The site on ribulose-phosphate 3-epimerase poses a mixed chemical problem: aromatic and aliphatic side chains lie among charged groups and exposed backbone, so a binder must cover nonpolar surface without leaving polar groups unpartnered. The binder here is a nanobody, numbered sequentially rather than by an antibody scheme.

Target sequence: MLIAPSMLSSDFSTLGEETARMERAGADWIHLDVMDAHFVPNLTFGAPIVGAIRPYTKLPFDVHLMISEPLRYVDDFLKAGADIISFHLEAESSVHETIRAIRAGGAKPAVALKPKTPVEAVLPFLDDLDMVLVMTVEPGFGGQSFMAPMMDKVRTLKAHGAFVEVDGGINPQTAVAAKEAGVDVCVAGTSVFHAPDAAKAIATLREGKGVVL

Starting nanobody: QVQLVESGGGLVQAGGSLRLSCAASRRGSMILYTAWFRQAPGKEREFVAKIDDLSGSATYGDSVKGRFTISRDKGKNTVYLQMDSLKPEDTAVYYCAAANSVDAGDSEEDFAYWGQGTQVTVSS

Here is the predicted structure of the unmutated complex.
Amino acid sequence: MLIAPSMLSSDFSTLGEETARMERAGADWIHLDVMDAHFVPNLTFGAPIVGAIRPYTKLPFDVHLMISEPLRYVDDFLKAGADIISFHLEAESSVHETIRAIRAGGAKPAVALKPKTPVEAVLPFLDDLDMVLVMTVEPGFGGQSFMAPMMDKVRTLKAHGAFVEVDGGINPQTAVAAKEAGVDVCVAGTSVFHAPDAAKAIATLREGKGVVL
Amino acid sequence: QVQLVESGGGLVQAGGSLRLSCAASRRGSMILYTAWFRQAPGKEREFVAKIDDLSGSATYGDSVKGRFTISRDKGKNTVYLQMDSLKPEDTAVYYCAAANSVDAGDSEEDFAYWGQGTQVTVSS
């Protein structure tokens, strides 16, 4: 199971150094939450910030677009160095056109689902996607509690052979549930950035046994 | 549900070139590594080359270093093997393989998905 620290939980005043620290701690991907204050009730950062931190690591950039019109901005995030771009099924952009734009730019297209969106809604697109992101909290804020019922969506997607990421409320306990459901990638924020030892925190989550190292 | 289809095999004179292609379907499935293996008549299956699908970083078997190049087309879910300076010893069935594990090395068991293979024959 891969671990992608969410930079939303980092110290933004030293974001580049925080990114390099996550690579040294043994992170697999860097997860970057982009919010526009319209799709979700928060505003974070855009492509210029993603581009500014790109030189600090060789790790893949896992860009999560929580924005109303993702198709309008795909090219900006591609130029910024995004390797994986997830956008919400519930957003206003054409799903097929957004997938095509991401792939044509050389990144891996993914679709994210809010908790209330049924998993069946993404099934028609699976042949065109590299990943599905199942939200385990409502998007827009960090530090929310993991929604265990979302693991049923994961099991359905895994039965179709999908590669599945989960985001929200990941800690040593909930990583067990994620691993048992067949999750491929866990996004983790505070459980990594607020731990005394980020490397041990990442290793604990990756093992998915609930034992703090 | 990753399906791999090889193409571009055939007959070629020693010293010639061929380009193999591996096309992948993606049913919500991540490919982290794509590799080429080969099996000559009466021999074990041998690692040829591997590419990291995200970074484009490549690793080669010792017998093909400097003659073969693995590459990817980000836009088309396709991996290529450019084979230059071909020798009769390169005659084999060439298999495309894919892995969704970060721990995938150069062993057959590290790869979950396999193509049907394409024949390459190098005449002297």

Initially, M30 in the nanobody's CDR1 lies against target K108, D130, M131 and F163. L54 in CDR2 covers target P60, I84 and K108, and V102 in CDR3 meets target L2. Binder R26, R27 and D53 form salt bridges with target D130, D127 and K108, respectively.

Every structure and effect on binding below comes from computation, not experiment. Each variant is made from, and compared with, the best design so far, called the incumbent.

## Variant 1: S29L

With S29L in CDR1, the nanobody is predicted to bind more tightly, and this variant becomes the incumbent. Serine grazes target L129, D130 and G161, and leucine only the first two. The gain may be indirect, since binder R26 adds a salt bridge to target D127 and binder R27 a backbone hydrogen bond to target R103.

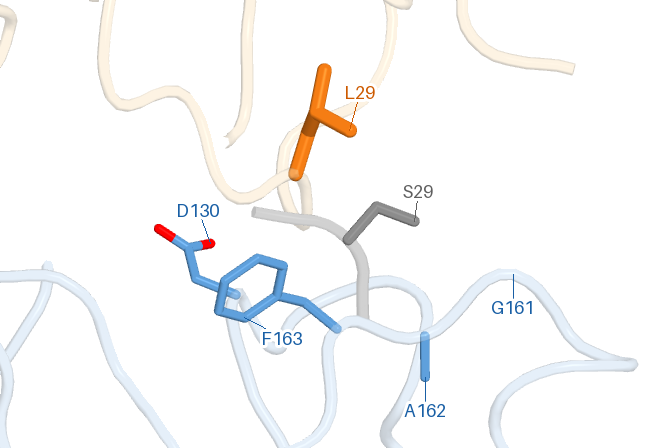
S29L is shown with the old side chain in gray, the new in orange, and target D130, G161, A162 and F163 in blue. Dashes in these pictures mark polar contacts in a single prediction; the discussion ignores those that don't recur across predictions.

## Variant 2: L32E, L54F

Pairing L32E in CDR1 with L54F in CDR2 gives a variant predicted to bind far more weakly. In the incumbent, L32 skims target L2 and W29, while L54 rests on target P60 and K108. The variant cannot be placed reliably. Charge beside nonpolar residues or an oversized ring could be responsible.

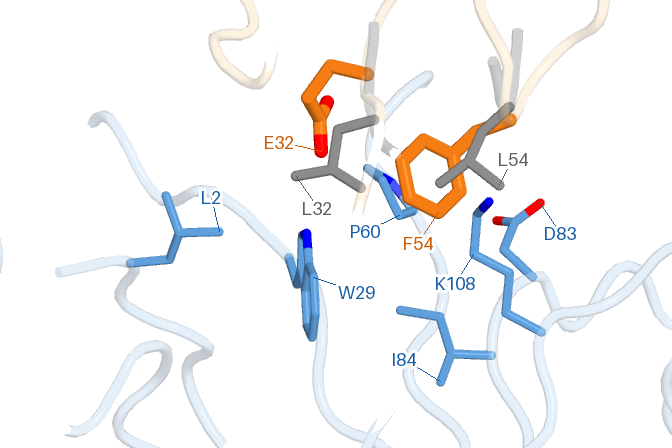
L54F and L32E appear with target L2, W29, P60, D83, I84 and K108.

## Variant 3: R27H, L32E

The CDR1 replacements R27H and L32E make predicted binding much weaker, leaving no dependable model of the complex. Mostly neutral histidine is unlikely to preserve the arginine's salt bridge with target D128, and glutamate again brings charge toward target L2 and W29. Neither effect is isolated.

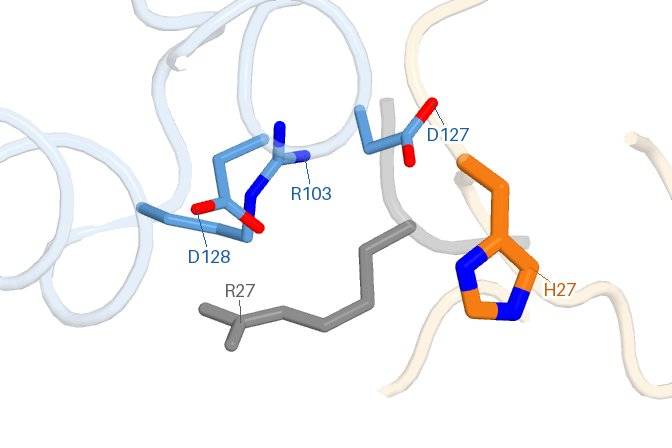
R27H is drawn beside target R103, D127 and D128.

## Variant 4: G28V, L29I, I31P, S101L

Carrying G28V, L29I and I31P in CDR1 and S101L in CDR3, this variant is predicted to bind far more weakly. Backbone hydrogen bonds from G28 to target D127 and from I31 to target K108 give way to glancing contacts, suggesting a distorted CDR1. Binder position 29 remains peripheral, and 101 makes no lasting contact either way.

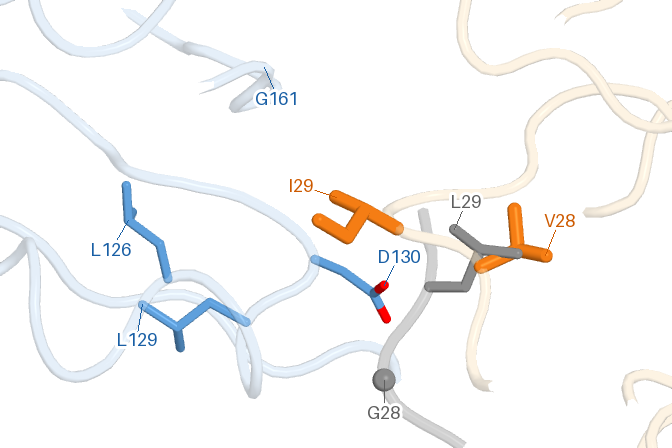
G28V and L29I appear near target L126, L129, D130 and G161, with the old binder superimposed on the new pose.

## Variant 5: I31D, L54E

When I31D in CDR1 accompanies L54E in CDR2, the nanobody is predicted to bind much more weakly, and its placement is uncertain. Both original residues contact target K108, which might seem to invite acids. However, L54 also covers target P60, where a carboxylate is probably a poor substitute for hydrocarbon.

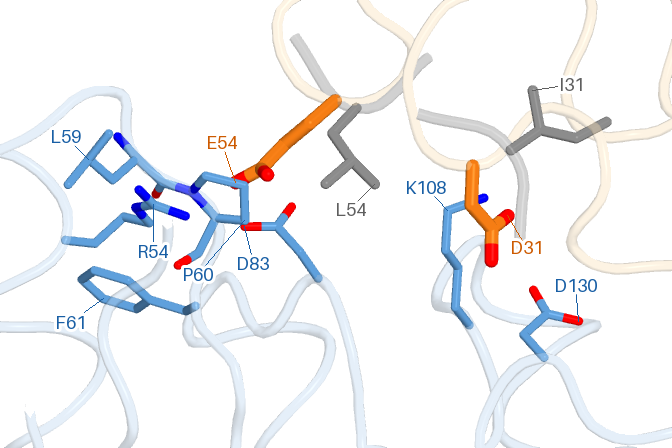
L54E and I31D are overlaid on the earlier pose, near target P60, D83, K108 and D130.

## Variant 6: N100Q, D103Y

In CDR3, N100Q with D103Y weakens predicted binding. The asparagine's packing against target F163 dwindles to a light touch with glutamine. Tyrosine just reaches target R206, whereas aspartate has no regular partner. Binder R27 also loses its hydrogen bond to target R103, so the cost may span two loops.

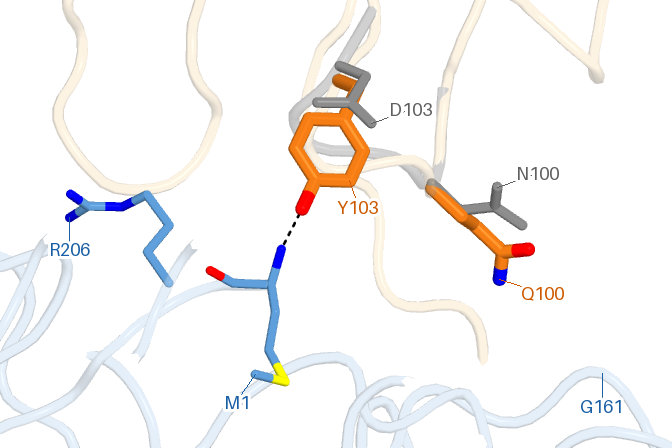
D103Y and N100Q appear with target M1, G161 and R206, with the old binder laid onto the new pose.

## Variant 7: L29I, I31V

L29I and I31V in CDR1 leave predicted binding essentially unchanged, and neither is retained. Isoleucine grazes target L129 and D130 as leucine does, and valine preserves the backbone hydrogen bond to target K108. Binder R26 and R27 lose the bonds gained in variant 1, perhaps offset by binder L54 meeting target I84.

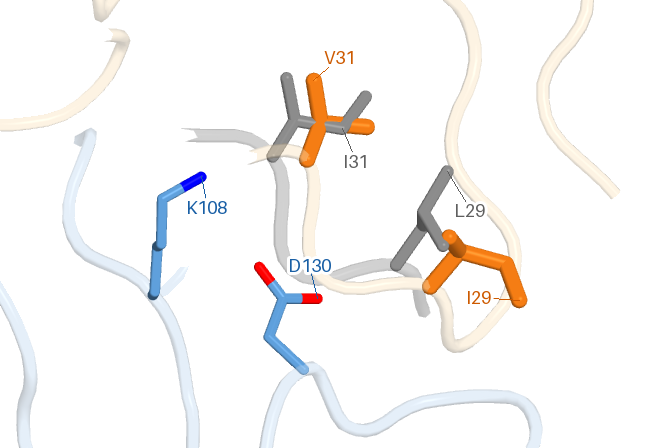
L29I and I31V are shown with target K108 and D130.

## Variant 8: L32V, D103E

The variant combining L32V in CDR1 and D103E in CDR3 is predicted to bind more tightly and becomes the incumbent. Valine exchanges leucine's faint contacts with target L2 and W29 for packing against F163. Glutamate, a methylene longer than the unpartnered aspartate, hydrogen-bonds to the backbone of target M1. Binder L54 and V102 also gain target I84 and F163, respectively, although the arginine bonds from variant 1 disappear. Either replacement could drive the improvement.

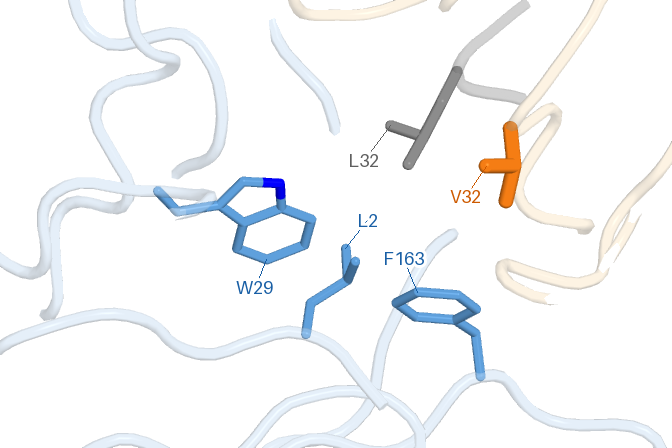
L32V is drawn with target L2, W29 and F163.

## Variant 9: G28P

With G28P alone in CDR1, the nanobody is predicted to bind far more weakly. Proline presses against target D127 but forfeits glycine's backbone-to-backbone hydrogen bond with it. The likely cause is that proline lacks an amide hydrogen and cannot adopt many conformations open to glycine.

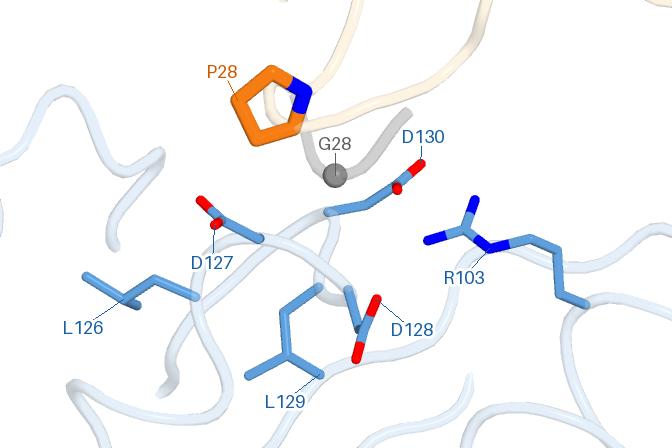
G28P appears alongside target R103 and L126 through D130.

## Variant 10: S55T, A99S

S55T in CDR2 and A99S in CDR3 tighten predicted binding, and both pass into the incumbent. Threonine, with its extra methyl group, settles against target P60, which serine only skims. Binder M30 also gains target W29. Position 99 has no persistent contact before or after, though an indirect contribution remains possible.

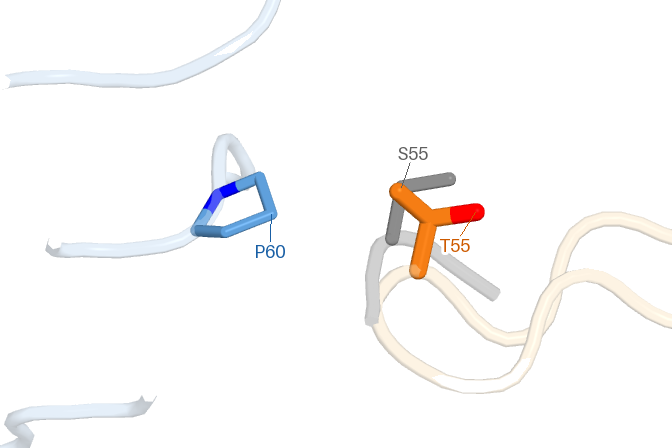
S55T is shown next to target P60.

## Variant 11: L29S

The CDR1 reversion L29S is predicted to bind about as tightly as the incumbent, which stays in place. Serine adds a faint contact with target G161 to those with L129 and D130, while binder M30 loses target W29. Leucine's earlier advantage apparently depends on the surrounding sequence.

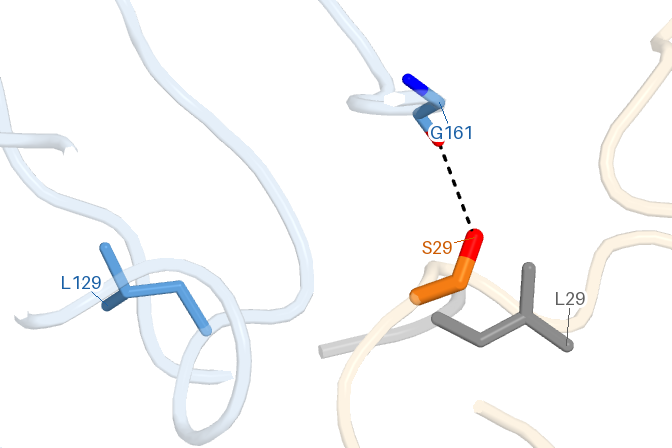
L29S is drawn with target L129 and G161.

## Variant 12: L29S, T55S, N100Q, A112P

Together, L29S in CDR1, T55S in CDR2, and N100Q and A112P in CDR3 yield a new incumbent, predicted to bind more tightly. Unlike leucine, S29 hydrogen-bonds to the backbone of target G161 and F163, and binder M30 gains a backbone bond with target D130. S55 keeps the packing against target P60, Q100 only brushes target F163, and position 112 remains without a steady partner. Because L29S alone is neutral, its new bonds may depend on the accompanying replacements.

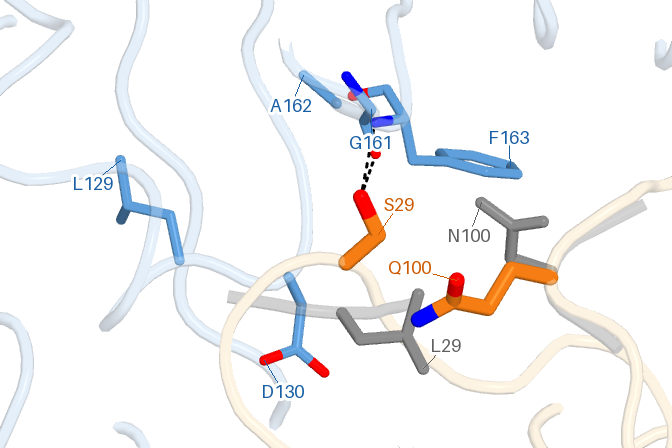
L29S and N100Q appear with target L129, D130, G161, A162 and F163.

## Variant 13: R27I, L54I, S55A, V102I

With R27I in CDR1, L54I and S55A in CDR2, and V102I in CDR3, the design is predicted to bind more weakly. I54 keeps target W29, P60 and K108 but loses D83 and I84, and binder E103 loses its bond to target M1. A55 still meets target P60. The losses seem to outweigh new packing by I27 against target D127 and by I102 against target M1 and D184.

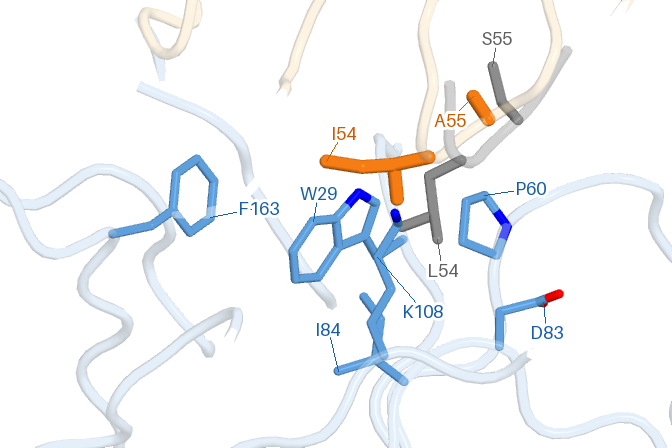
L54I and S55A are shown among target W29, P60, D83, I84, K108 and F163.

## Variant 14: D53E, L54E

The adjacent CDR2 replacements D53E and L54E sharply weaken predicted binding, and no trustworthy arrangement emerges. Lengthening D53 may disturb its salt bridge with target K108. Glutamate at binder position 54 would probably pay to shed water among target W29, P60 and I84, while facing the like charge of D83.

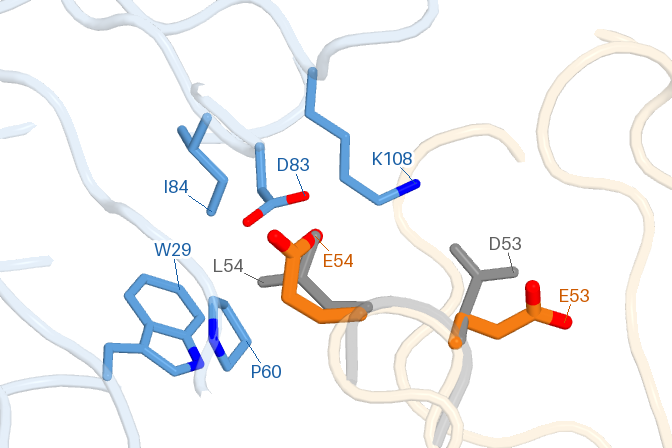
L54E and D53E are overlaid on the earlier pose, beside target W29, P60, D83, I84 and K108.

## Variant 15: G28M, S29Y, V32L, L54Y

A nanobody bearing G28M, S29Y and V32L in CDR1 and L54Y in CDR2 is predicted to bind far more weakly. All four enlarge residues that engage the target, G28 and S29 through hydrogen bonds and V32 and L54 through packing. Crowding is plausible, but there is no reliable structure to show it.

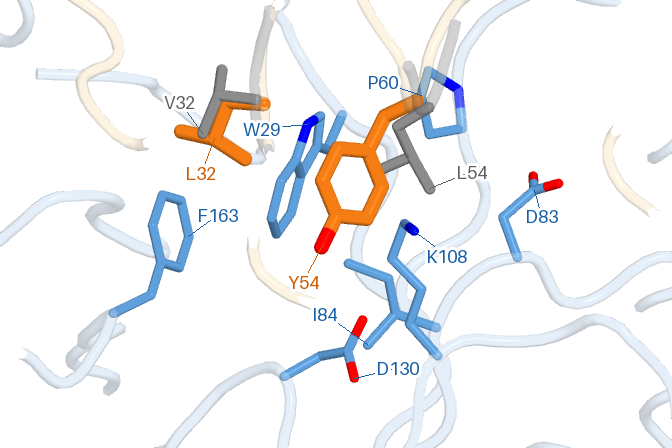
L54Y and V32L are superimposed on the earlier pose, near target W29, P60, I84, K108 and F163.

## Variant 16: V32R, S55L

After V32R in CDR1 and S55L in CDR2, predicted binding is much weaker and the nanobody shifts. Arginine gives up valine's contact with target F163 and only grazes P60, against which L55 still rests. Binder G28 loses its bond to target D127, and binder D53 its salt bridge to target K108. A long, charged residue at position 32 may be what displaces the loops.

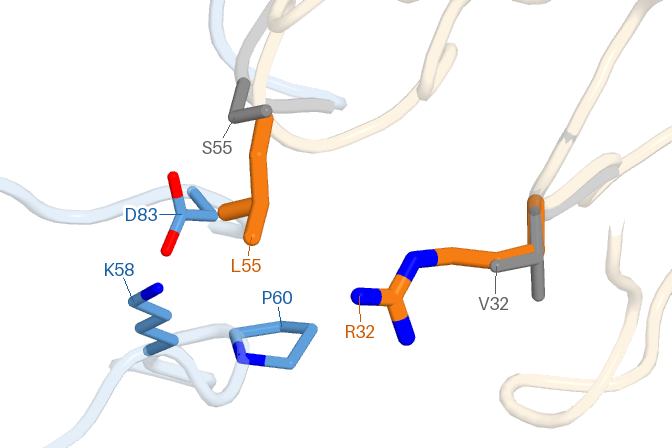
S55L and V32R appear with target K58, P60 and D83, with the old binder placed on the new pose.

## Variant 17: D53A, E103D

D53A in CDR2 and E103D in CDR3 produce a variant predicted to bind more weakly. Alanine removes the salt bridge to target K108, and the shorter aspartate approaches target M1 without hydrogen-bonding to it. Each loss could contribute.

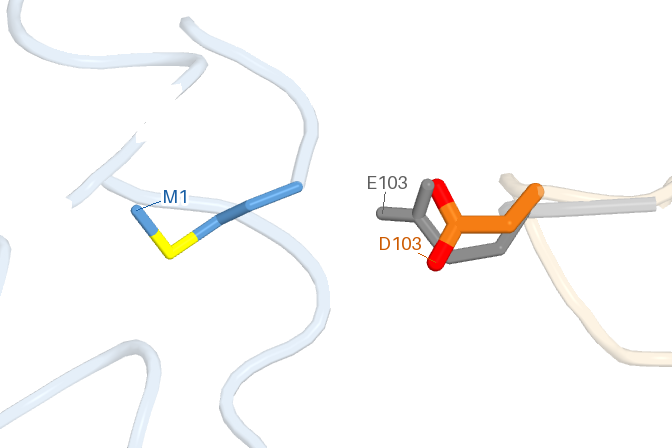
E103D is shown beside target M1.

## Variant 18: G28P, S55P

With G28P in CDR1 and S55P in CDR2, the nanobody is predicted to bind far more weakly and has no well-defined placement. In the incumbent, G28 bonds to the backbone of target D127 and S55 lies against target P60. Variant 9 suggests that G28P could suffice, leaving the effect of S55P unresolved.

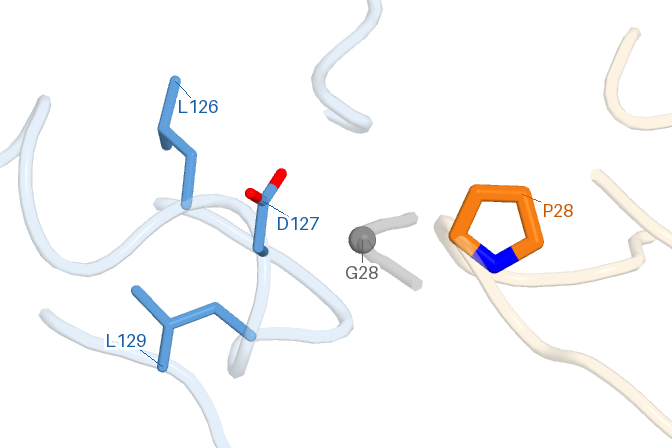
G28P is drawn with target L126, D127 and L129.

## The final design and the target's preferences

Variant 12 is the best overall and is predicted to bind far more tightly than the starting nanobody. Its net replacements are L32V, A99S, N100Q, D103E and A112P, since positions 29 and 55 return to serine.

Final sequence: QVQLVESGGGLVQAGGSLRLSCAASRRGSMIVYTAWFRQAPGKEREFVAKIDDLSGSATYGDSVKGRFTISRDKGKNTVYLQMDSLKPEDTAVYYCAASQSVEAGDSEEDFPYWGQGTQVTVSS

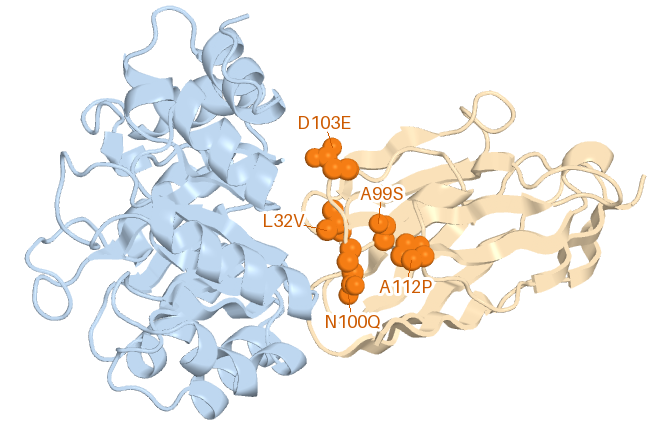
The final complex shows the target in pale blue, the binder in pale orange, and side chains that differ from the start as orange spheres.

The predictions favor a nonpolar core of moderately sized side chains. Binder M30 covers target W29, K108 and F163, binder L54 fits among target W29, P60 and I84, and binder V32 and V102 share target F163. Serine or threonine at binder position 55 suits target P60.

Around this core, they favor well-placed polar groups: salt bridges from binder R26, D53 and framework K74 to target D130, K108 and D83, respectively, and hydrogen bonds from binder G28, S29, M30 and E103 to the target backbone.

The clearest replacement to avoid is G28P. Other residues in place of that glycine, charge at binder position 32, and acidic or aromatic residues at 54 also accompany large predicted losses, although each is tested only in combination.